An arginine stands near one end of a largely hydrophobic stretch of helix in ZapA, a cell division protein from Nitrosomonadales. That helix and a neighbouring loop formed the site for a 91-residue minibinder. The structures and binding effects described here were computed, and only experiments could confirm them.

Target sequence: MPVTIDMKGIELIPTPKIKLANIEDCRREMARVYRDARTARIDSQDASRFVYILSQIGKMIELSDIEKRLELLERQNNDQY

Starting binder: SLKKLFEKFKKSGMSSRDGMVDFYKALQKEAGEEDEEETEEARENLDKMSDEDFKKFVNTFVYIMDALLDAGRATAKIAASILLIPAKAFA

The predicted pose of the binder on its target:
């Protein structure tokens, strides 16, 4: 078989589902990445990349939640009229 | 919808740097934030990656997108940020 990478050729390895619904989930996943790097289950450079990515995701989720809370407060003020 | 856009991307776009850029442009359009300078930045970062790092990036991106979609947290803006920022880290 030719070695090509396409949508069908990139095998998504079945892994335990992770939750990334909030910043605490992101922190939990970062701790897992750190432990995997310490036990040589993943490469240190890859672990640094994953932690960086997870930290940025956590910040974006938190900002999105803050924005939604502000919008709700603004609507509550309007609805009082 | 973002989920449909991502599924289309998985079928046709994720195996090449050009496919990732096309997906990034589609994300910008879905977010209402088309930005030619950011698109060019994304292309430059993807082009800097070795083929090995590109494969790692794509696998990481897909894995995270699936998790965010399952959690109901994925937006086009977050997906674009996941593409742009991690591409710098892998470049």
């Amino acid at each position: 078989m030719p070695v090509t990478i396409d949508m069908k050729g990139i095998e998504l390895i079945p892994t335990p589902k992770i939750k990334l619904a909030n910043i605490e989930d992101c922190r939990r996943e970062m701790a897992r990445v750190y432990r995997d790097a310490r036990t040589a289950r993943i490469d240190s450079q890859d672990a640094s990349r994953f932690v960086y990515i997870l930290s940025q995701i956590g910040k974006m989720i938190e900002l999105s939640d803050i924005e939604k809370r502000l919008e709700l407060l603004e609507r509550q003020n309007n609805d009082q009229y | 919808s973002l989920k449909k856009l991502f599924e289309k991307f998985k079928k046709s776009g994720m195996s090449s740097r050009d496919g990732m850029v096309d997906f990034y442009k589609a994300l910008q359009k879905e977010a209402g934030e088309e930005d030619e300078e950011e698109t060019e930045e994304a292309r430059e970062n993807l082009d800097k990656m070795s083929d090995e790092d590109f494969k790692k990036f794509v696998n990481t991106f897909v894995y995270i997108m699936d998790a965010l979609l399952d959690a109901g947290r994925a937006t086009a803006k977050i997906a674009a940020s996941i593409l742009l920022i991690p591409a710098k880290a892998f470049a």

The binder met the target mainly through its fourth and fifth helices, with its Asp53, Ala89 and Phe90 gathered around that arginine, the target's Arg49. Each mutant was built on the best design so far, called the parent, and compared with it. All replacements were in the binder.

## Mutant 1: position 63

Glutamate in place of Tyr63 was predicted to be beneficial. The tyrosine, in helix 4, had hydrogen-bonded to the target's Thr15 and touched Ile18; glutamate kept only the Ile18 contact. The binder also moved, bringing its Ile64 against the target's Leu20 and its Ile85 against the target's Ile53. This new hydrophobic packing may have outweighed the lost bond, and the mutant became the parent.

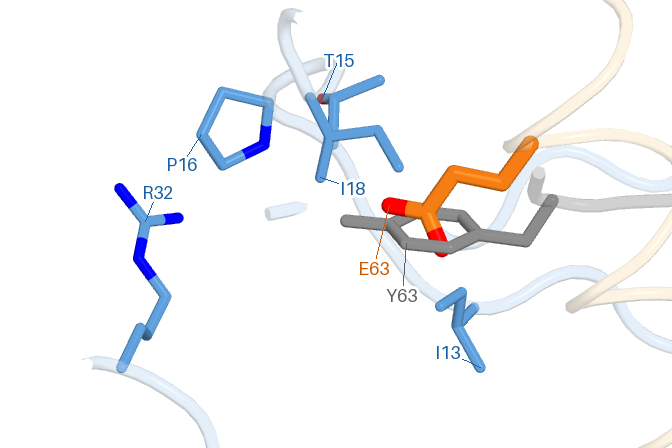
Glutamate in place of Tyr63 near the target's Thr15 and Ile18, with the old side chain gray, the new one orange and target residues blue. Throughout, dashed lines are the polar contacts of just the one model drawn; some don't hold up in repeat predictions, and the text doesn't count them.

## Mutant 2: position 71

Asparagine in place of Ala71 was expected to hurt. Both residues touched the target's Ala21, so the larger amide gained no new partner. Meanwhile the binder shifted and its Ile85 left the target's Ile53. The parent was kept.

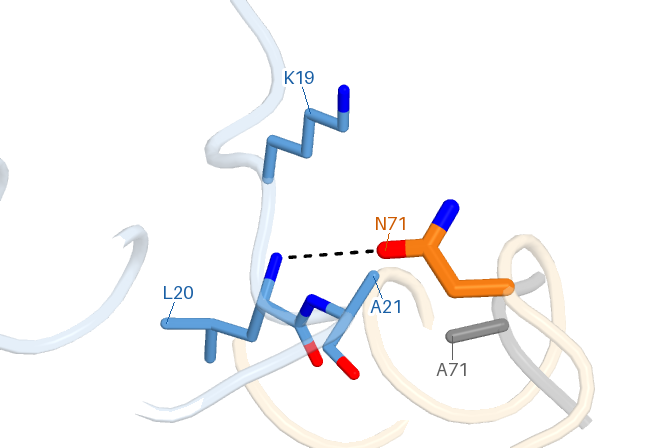
Asparagine in place of Ala71, beside the target's Lys19, Leu20 and Ala21.

## Mutant 3: positions 56 and 81

Glycine in place of Lys56, with asparagine in place of Ser81, was predicted to be very harmful and was dropped. The lysine had formed a salt bridge with the target's Asp46, whereas glycine made no lasting contact and tends to destabilize helices. Position 81 still touched the target's Met60. The lost bridge seemed the likelier cause, though neither replacement was tried alone.

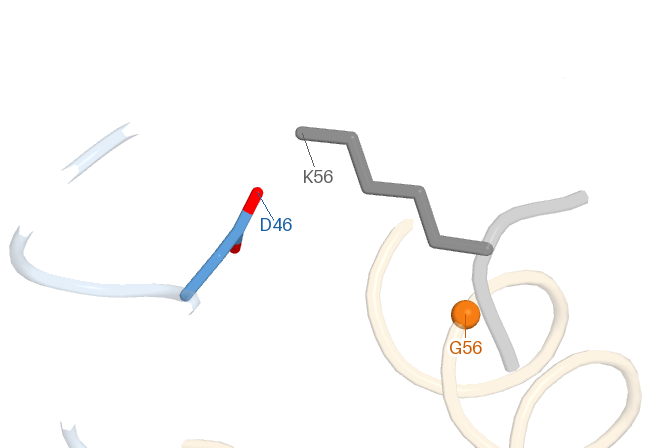
Glycine in place of Lys56, with the target's Asp46.

## Mutant 4: positions 67, 71 and 86

Serine in place of Ala67, asparagine in place of Ala71 and alanine in place of Pro86 were together expected to help. Serine stayed against the target's Ile18 and Leu20 and added hydrogen bonds to their backbone. Asn71 still met the target's Ala21, and Ala86 its Ile53. Removing a proline may have steadied helix 5, but the credit could not be divided. All three were carried forward, including the asparagine that had been unfavorable alone.

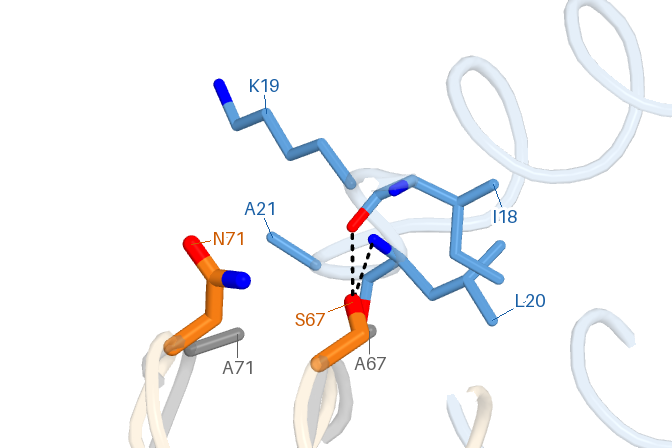
Serine in place of Ala67 and asparagine in place of Ala71, along the target loop from Ile18 to Ala21.

## Mutant 5: positions 63, 64 and 67

This mutant carried leucine in place of Glu63, threonine in place of Ile64 and lysine in place of Ser67, a set predicted to be deleterious. Leu63 only grazed the target loop, and Lys67 lacked serine's backbone hydrogen bonds. Thr64 lost the target's Leu20 and hardly reached Ile57, suggesting that a small polar residue filled this greasy spot poorly. The parent stayed.

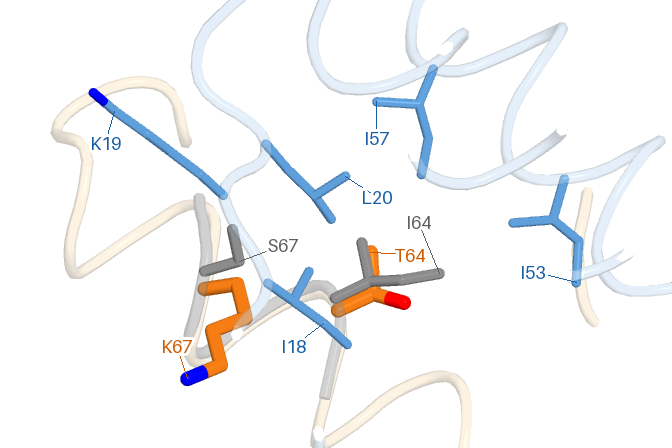
Lysine in place of Ser67 and threonine in place of Ile64, near the target's Ile18, Leu20 and Ile57.

## Mutant 6: positions 67 and 85

Leucine in place of Ser67 and asparagine in place of Ile85 were expected to hurt as a pair. Leucine gave up the hydrogen bonds to the target loop. In helix 5, asparagine hydrogen-bonded to the target's Tyr52 but lost isoleucine's contacts with Ile53 and Met60, probably a poor trade on so nonpolar a surface. The binder also settled differently, and neither replacement was kept.

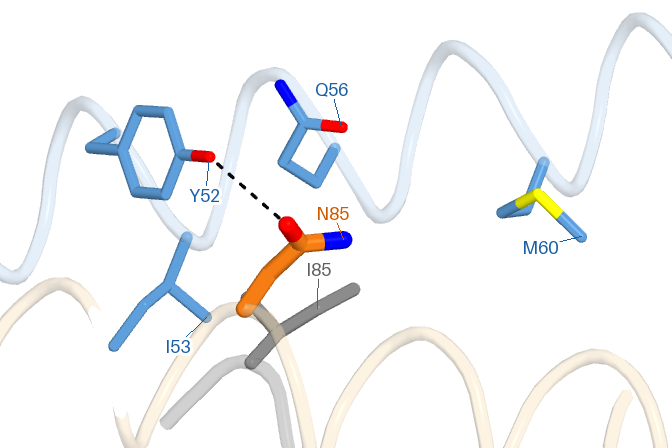
Asparagine in place of Ile85, among the target's Tyr52, Ile53, Gln56 and Met60.

## Mutant 7: positions 63, 71 and 90

With tyrosine in place of Glu63, phenylalanine in place of Asn71 and leucine in place of Phe90, the effect was predicted to be strongly deleterious. Tyr63 touched the target's Thr15 instead of Ile18, and Phe71 added its Lys19. Leu90 still met the target's Arg49 but lost the backbone hydrogen bond to it, along with Phe50 and Ile53. New contacts near the target's N-terminus apparently could not compensate, and the mutant was discarded.

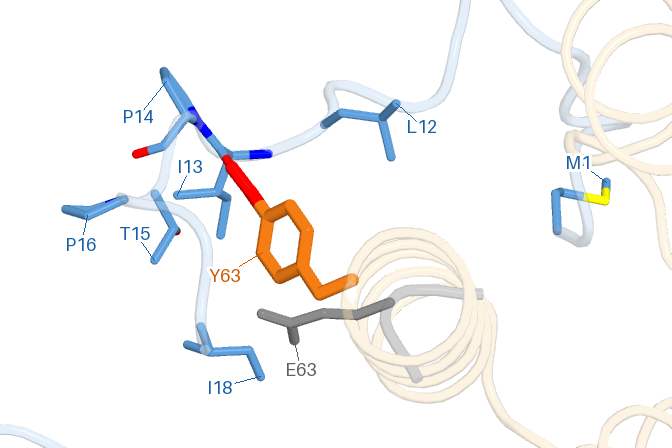
Tyrosine in place of Glu63, near the target's Thr15, Pro16 and Ile18.

## Mutant 8: position 63

Lysine in place of Glu63 was predicted to be neutral, so the parent remained. Lysine touched the target's Ile18 just as glutamate had. Since reversing the charge made so little difference, glutamate's earlier advantage probably did not come from being negative.

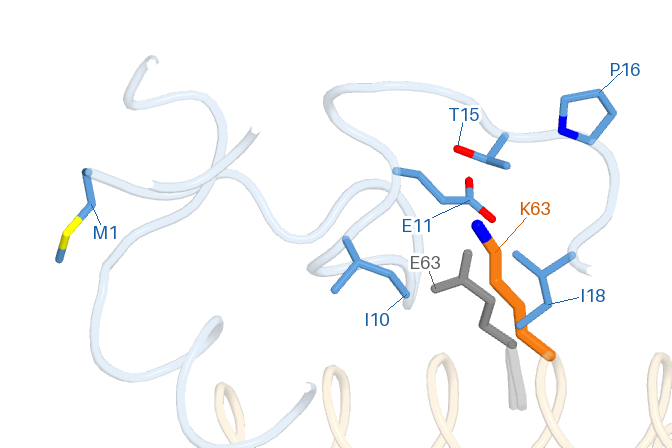
Lysine in place of Glu63, near the target's Thr15, Pro16 and Ile18.

## Mutant 9: positions 52, 67 and 78

Lysine in place of Glu52, alanine in place of Ser67 and methionine in place of Ile78 were jointly predicted to be helpful, giving a new parent. Position 52 had no stable target contact in either form. Alanine still nestled against the target's Ile18 and Leu20, so serine's hydrogen bonds appeared dispensable. The flexible methionine reached the target's Met60, which isoleucine had not, and the binder's Asn71 gained the target's Leu20. Either new contact may have contributed.

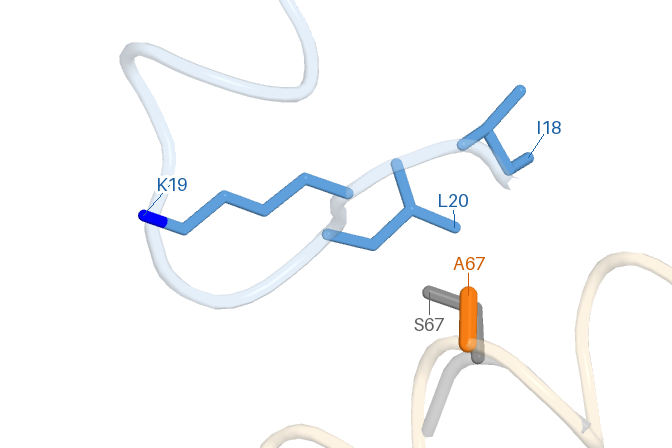
Alanine in place of Ser67, beside the target's Ile18, Lys19 and Leu20.

## Mutant 10: positions 63, 82 and 90

Isoleucine in place of Glu63, leucine in place of Ile82 and valine in place of Phe90 were expected to hurt badly. Ile63 added the target's Thr15 and Pro16, and Val90 kept its hold on Arg49. However, Leu82 lost the target's Met60, while the binder's Leu68 and Ile85 also shed hydrophobic contacts. Keeping side chains nonpolar was seemingly not enough when their shapes changed, and the parent stood.

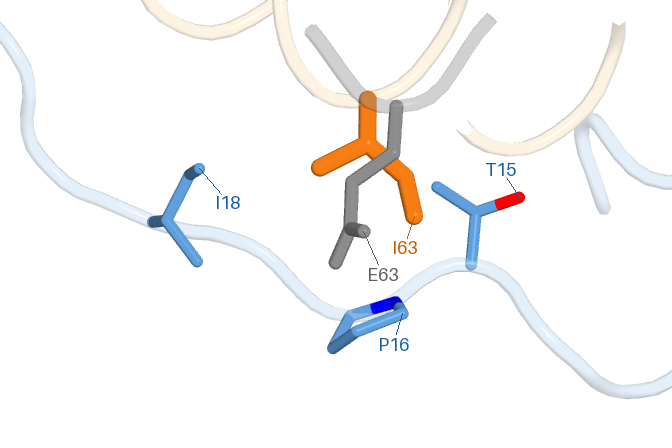
Isoleucine in place of Glu63, with the target's Thr15, Pro16 and Ile18.

## Mutant 11: positions 68 and 90

Valine in place of Leu68, alongside asparagine in place of Phe90, was predicted to be very harmful. Valine still reached the target's Leu20, but asparagine merely brushed Arg49 and lost the backbone hydrogen bond. Farther away, the salt bridge from the binder's Asp70 to the target's Lys17 disappeared, suggesting a broadly loosened interface. This pair was set aside.

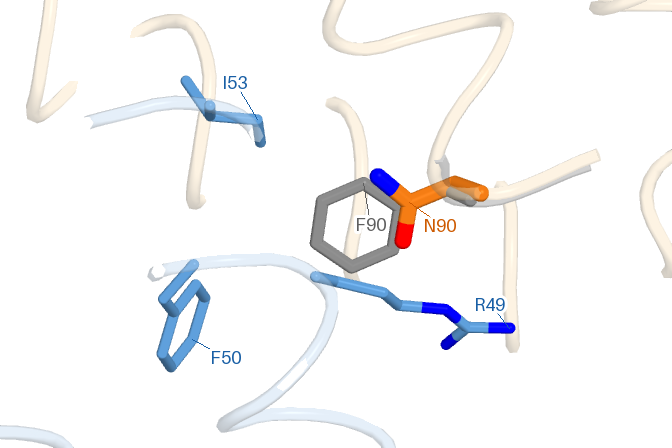
Asparagine in place of Phe90, near the target's Arg49, Phe50 and Ile53.

## Mutant 12: positions 63 and 71

Glutamine in place of Glu63 and glycine in place of Asn71 were predicted to be harmless but no improvement, leaving the parent unchanged. Glutamine gained a hydrogen bond to the backbone of the target's Pro16. Glycine lost the one asparagine had by then formed to the backbone of the target's Leu20. The effects may have cancelled, or both may have been small.

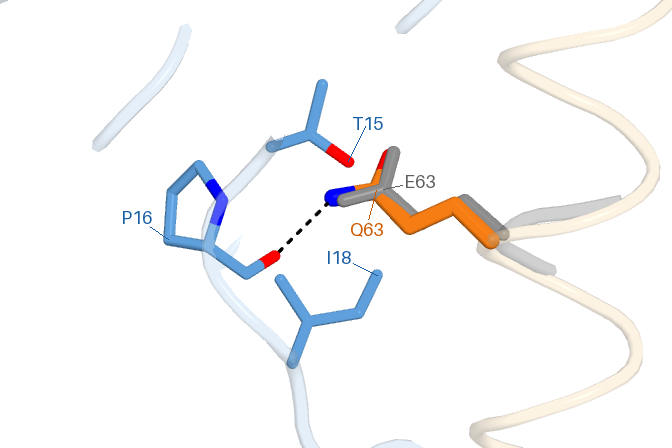
Glutamine in place of Glu63, beside the target's Thr15, Pro16 and Ile18.

## Mutant 13: positions 53, 64 and 90

Glutamate in place of Asp53, valine in place of Ile64 and glutamate in place of Phe90 were predicted to be highly deleterious and went no further. Valine kept the target's Leu20 and Ile57. Glu53, despite its unchanged charge, lost the salt bridge to the target's Arg49. Glu90 touched that arginine without forming a bridge and lost the backbone hydrogen bond. A weaker grip on Arg49 was a plausible explanation.

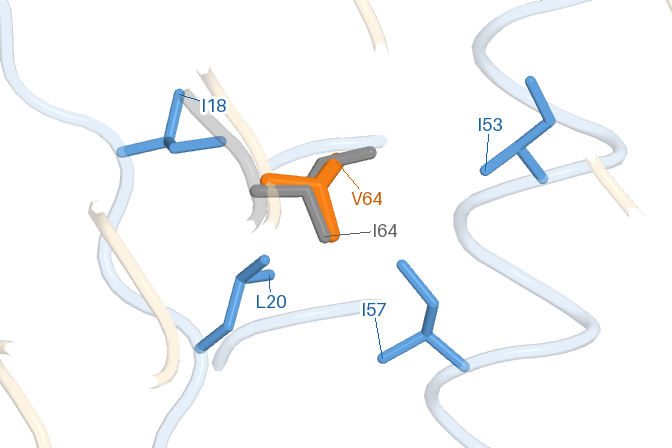
Valine in place of Ile64, among the target's Ile18, Leu20, Ile53 and Ile57.

## Mutant 14: position 89

Glutamate in place of Ala89 was expected neither to help nor to hurt, and was not adopted. It added a contact with the target's Tyr52 and preserved the backbone hydrogen bond to Arg49, again without a salt bridge. A bond made through the backbone can tolerate different side chains, which may explain the indifference.

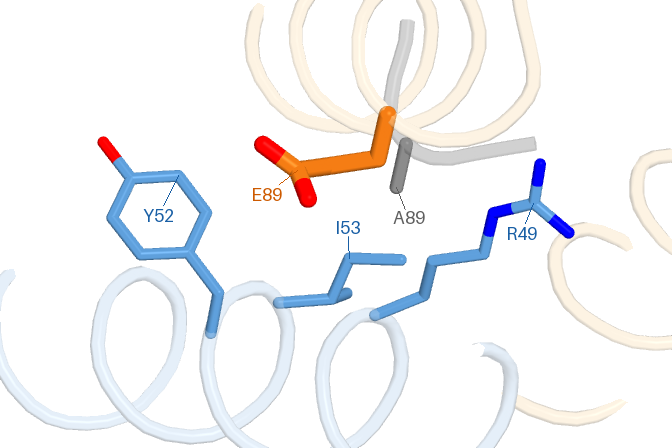
Glutamate in place of Ala89, with the target's Arg49, Tyr52 and Ile53.

## Mutant 15: positions 64 and 89

Tyrosine in place of Ile64, with arginine in place of Ala89, was predicted to be beneficial. Isoleucine had touched the target's Leu20 and Ile57; the larger ring also reached Ile18, Ile53 and Leu54, spanning loop and helix. Arg89 kept the backbone hydrogen bond to the target's Arg49 and lay against Tyr52, while the binder's Phe90 regained the target's Phe50 and Ile53. Fuller hydrophobic packing by tyrosine was the likeliest reason, although it was not isolated. Both replacements entered the parent.

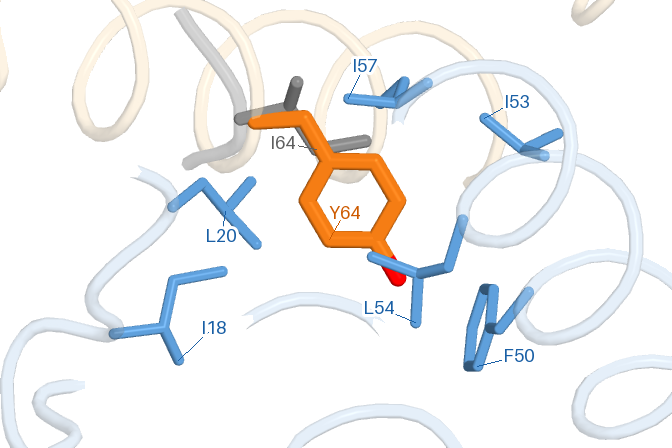
Tyrosine in place of Ile64, among the target's Ile18, Leu20, Ile53, Leu54 and Ile57.

## Mutant 16: positions 56, 60 and 64

Histidine in place of Lys56, tyrosine in place of Thr60 and glycine in place of Tyr64 were expected to hurt severely. Histidine traded the salt bridge with the target's Asp46 for a hydrogen bond. Tyr60 added the target's Ile53 and a hydrogen bond to its Phe50 backbone, but Gly64 retained only a faint touch on Leu20. Emptying that hydrophobic space probably cost more than the neighbouring ring restored, and the parent was retained.

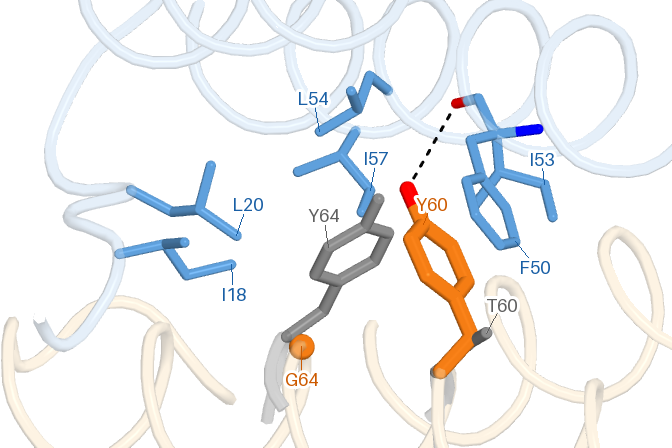
Glycine in place of Tyr64 and tyrosine in place of Thr60, near the target's Leu20, Phe50, Ile53 and Ile57.

## What the predictions favored

Mutant 15 was the best design overall, with a confidently modelled interface and predicted binding far better than at the start. It differed from the starting binder at Lys52, Glu63, Tyr64, Asn71, Met78, Ala86 and Arg89.

Final binder: SLKKLFEKFKKSGMSSRDGMVDFYKALQKEAGEEDEEETEEARENLDKMSDKDFKKFVNTFVEYMDALLDNGRATAKMAASILLIAAKRFA

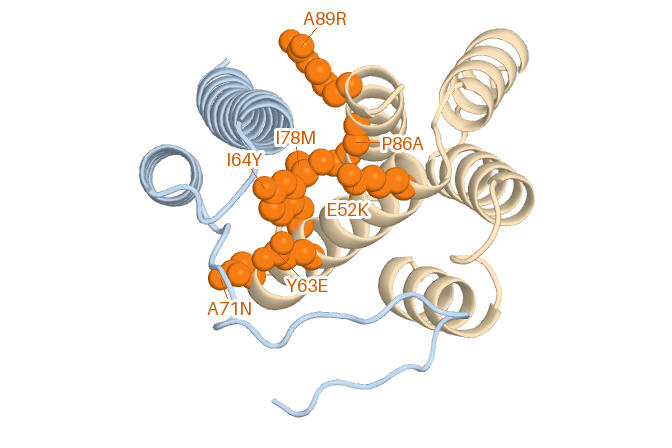
The final complex, with the target pale blue, the binder pale orange and the side chains that differ from the start as orange spheres.

Most replacements came in groups, so preferences at single positions remained inferences. The predictions favored a well-filled hydrophobic center, with a large aromatic at binder position 64 between the target's Leu20 and Ile57, leucine at 68, and a small alanine or serine at 67 against the target loop. Along helix 5, they favored nonpolar residues at 78, 82, 85 and 86, covering the target's Tyr52, Ile53, Ile57 and Met60. Phenylalanine suited position 90 beside the target's Arg49, as every mutant lacking it fared far worse.

Around that center, the better designs kept salt bridges from the binder's Asp53, Lys56 and Asp70 to the target's Arg49, Asp46 and Lys17, respectively. Position 63 accepted flexible polar residues of either charge, and 89 tolerated varied side chains. The predictions argued against tyrosine at 63, bulk at 67, shrinking 64 or 90, and giving up hydrophobic packing or a salt bridge for an extra hydrogen bond.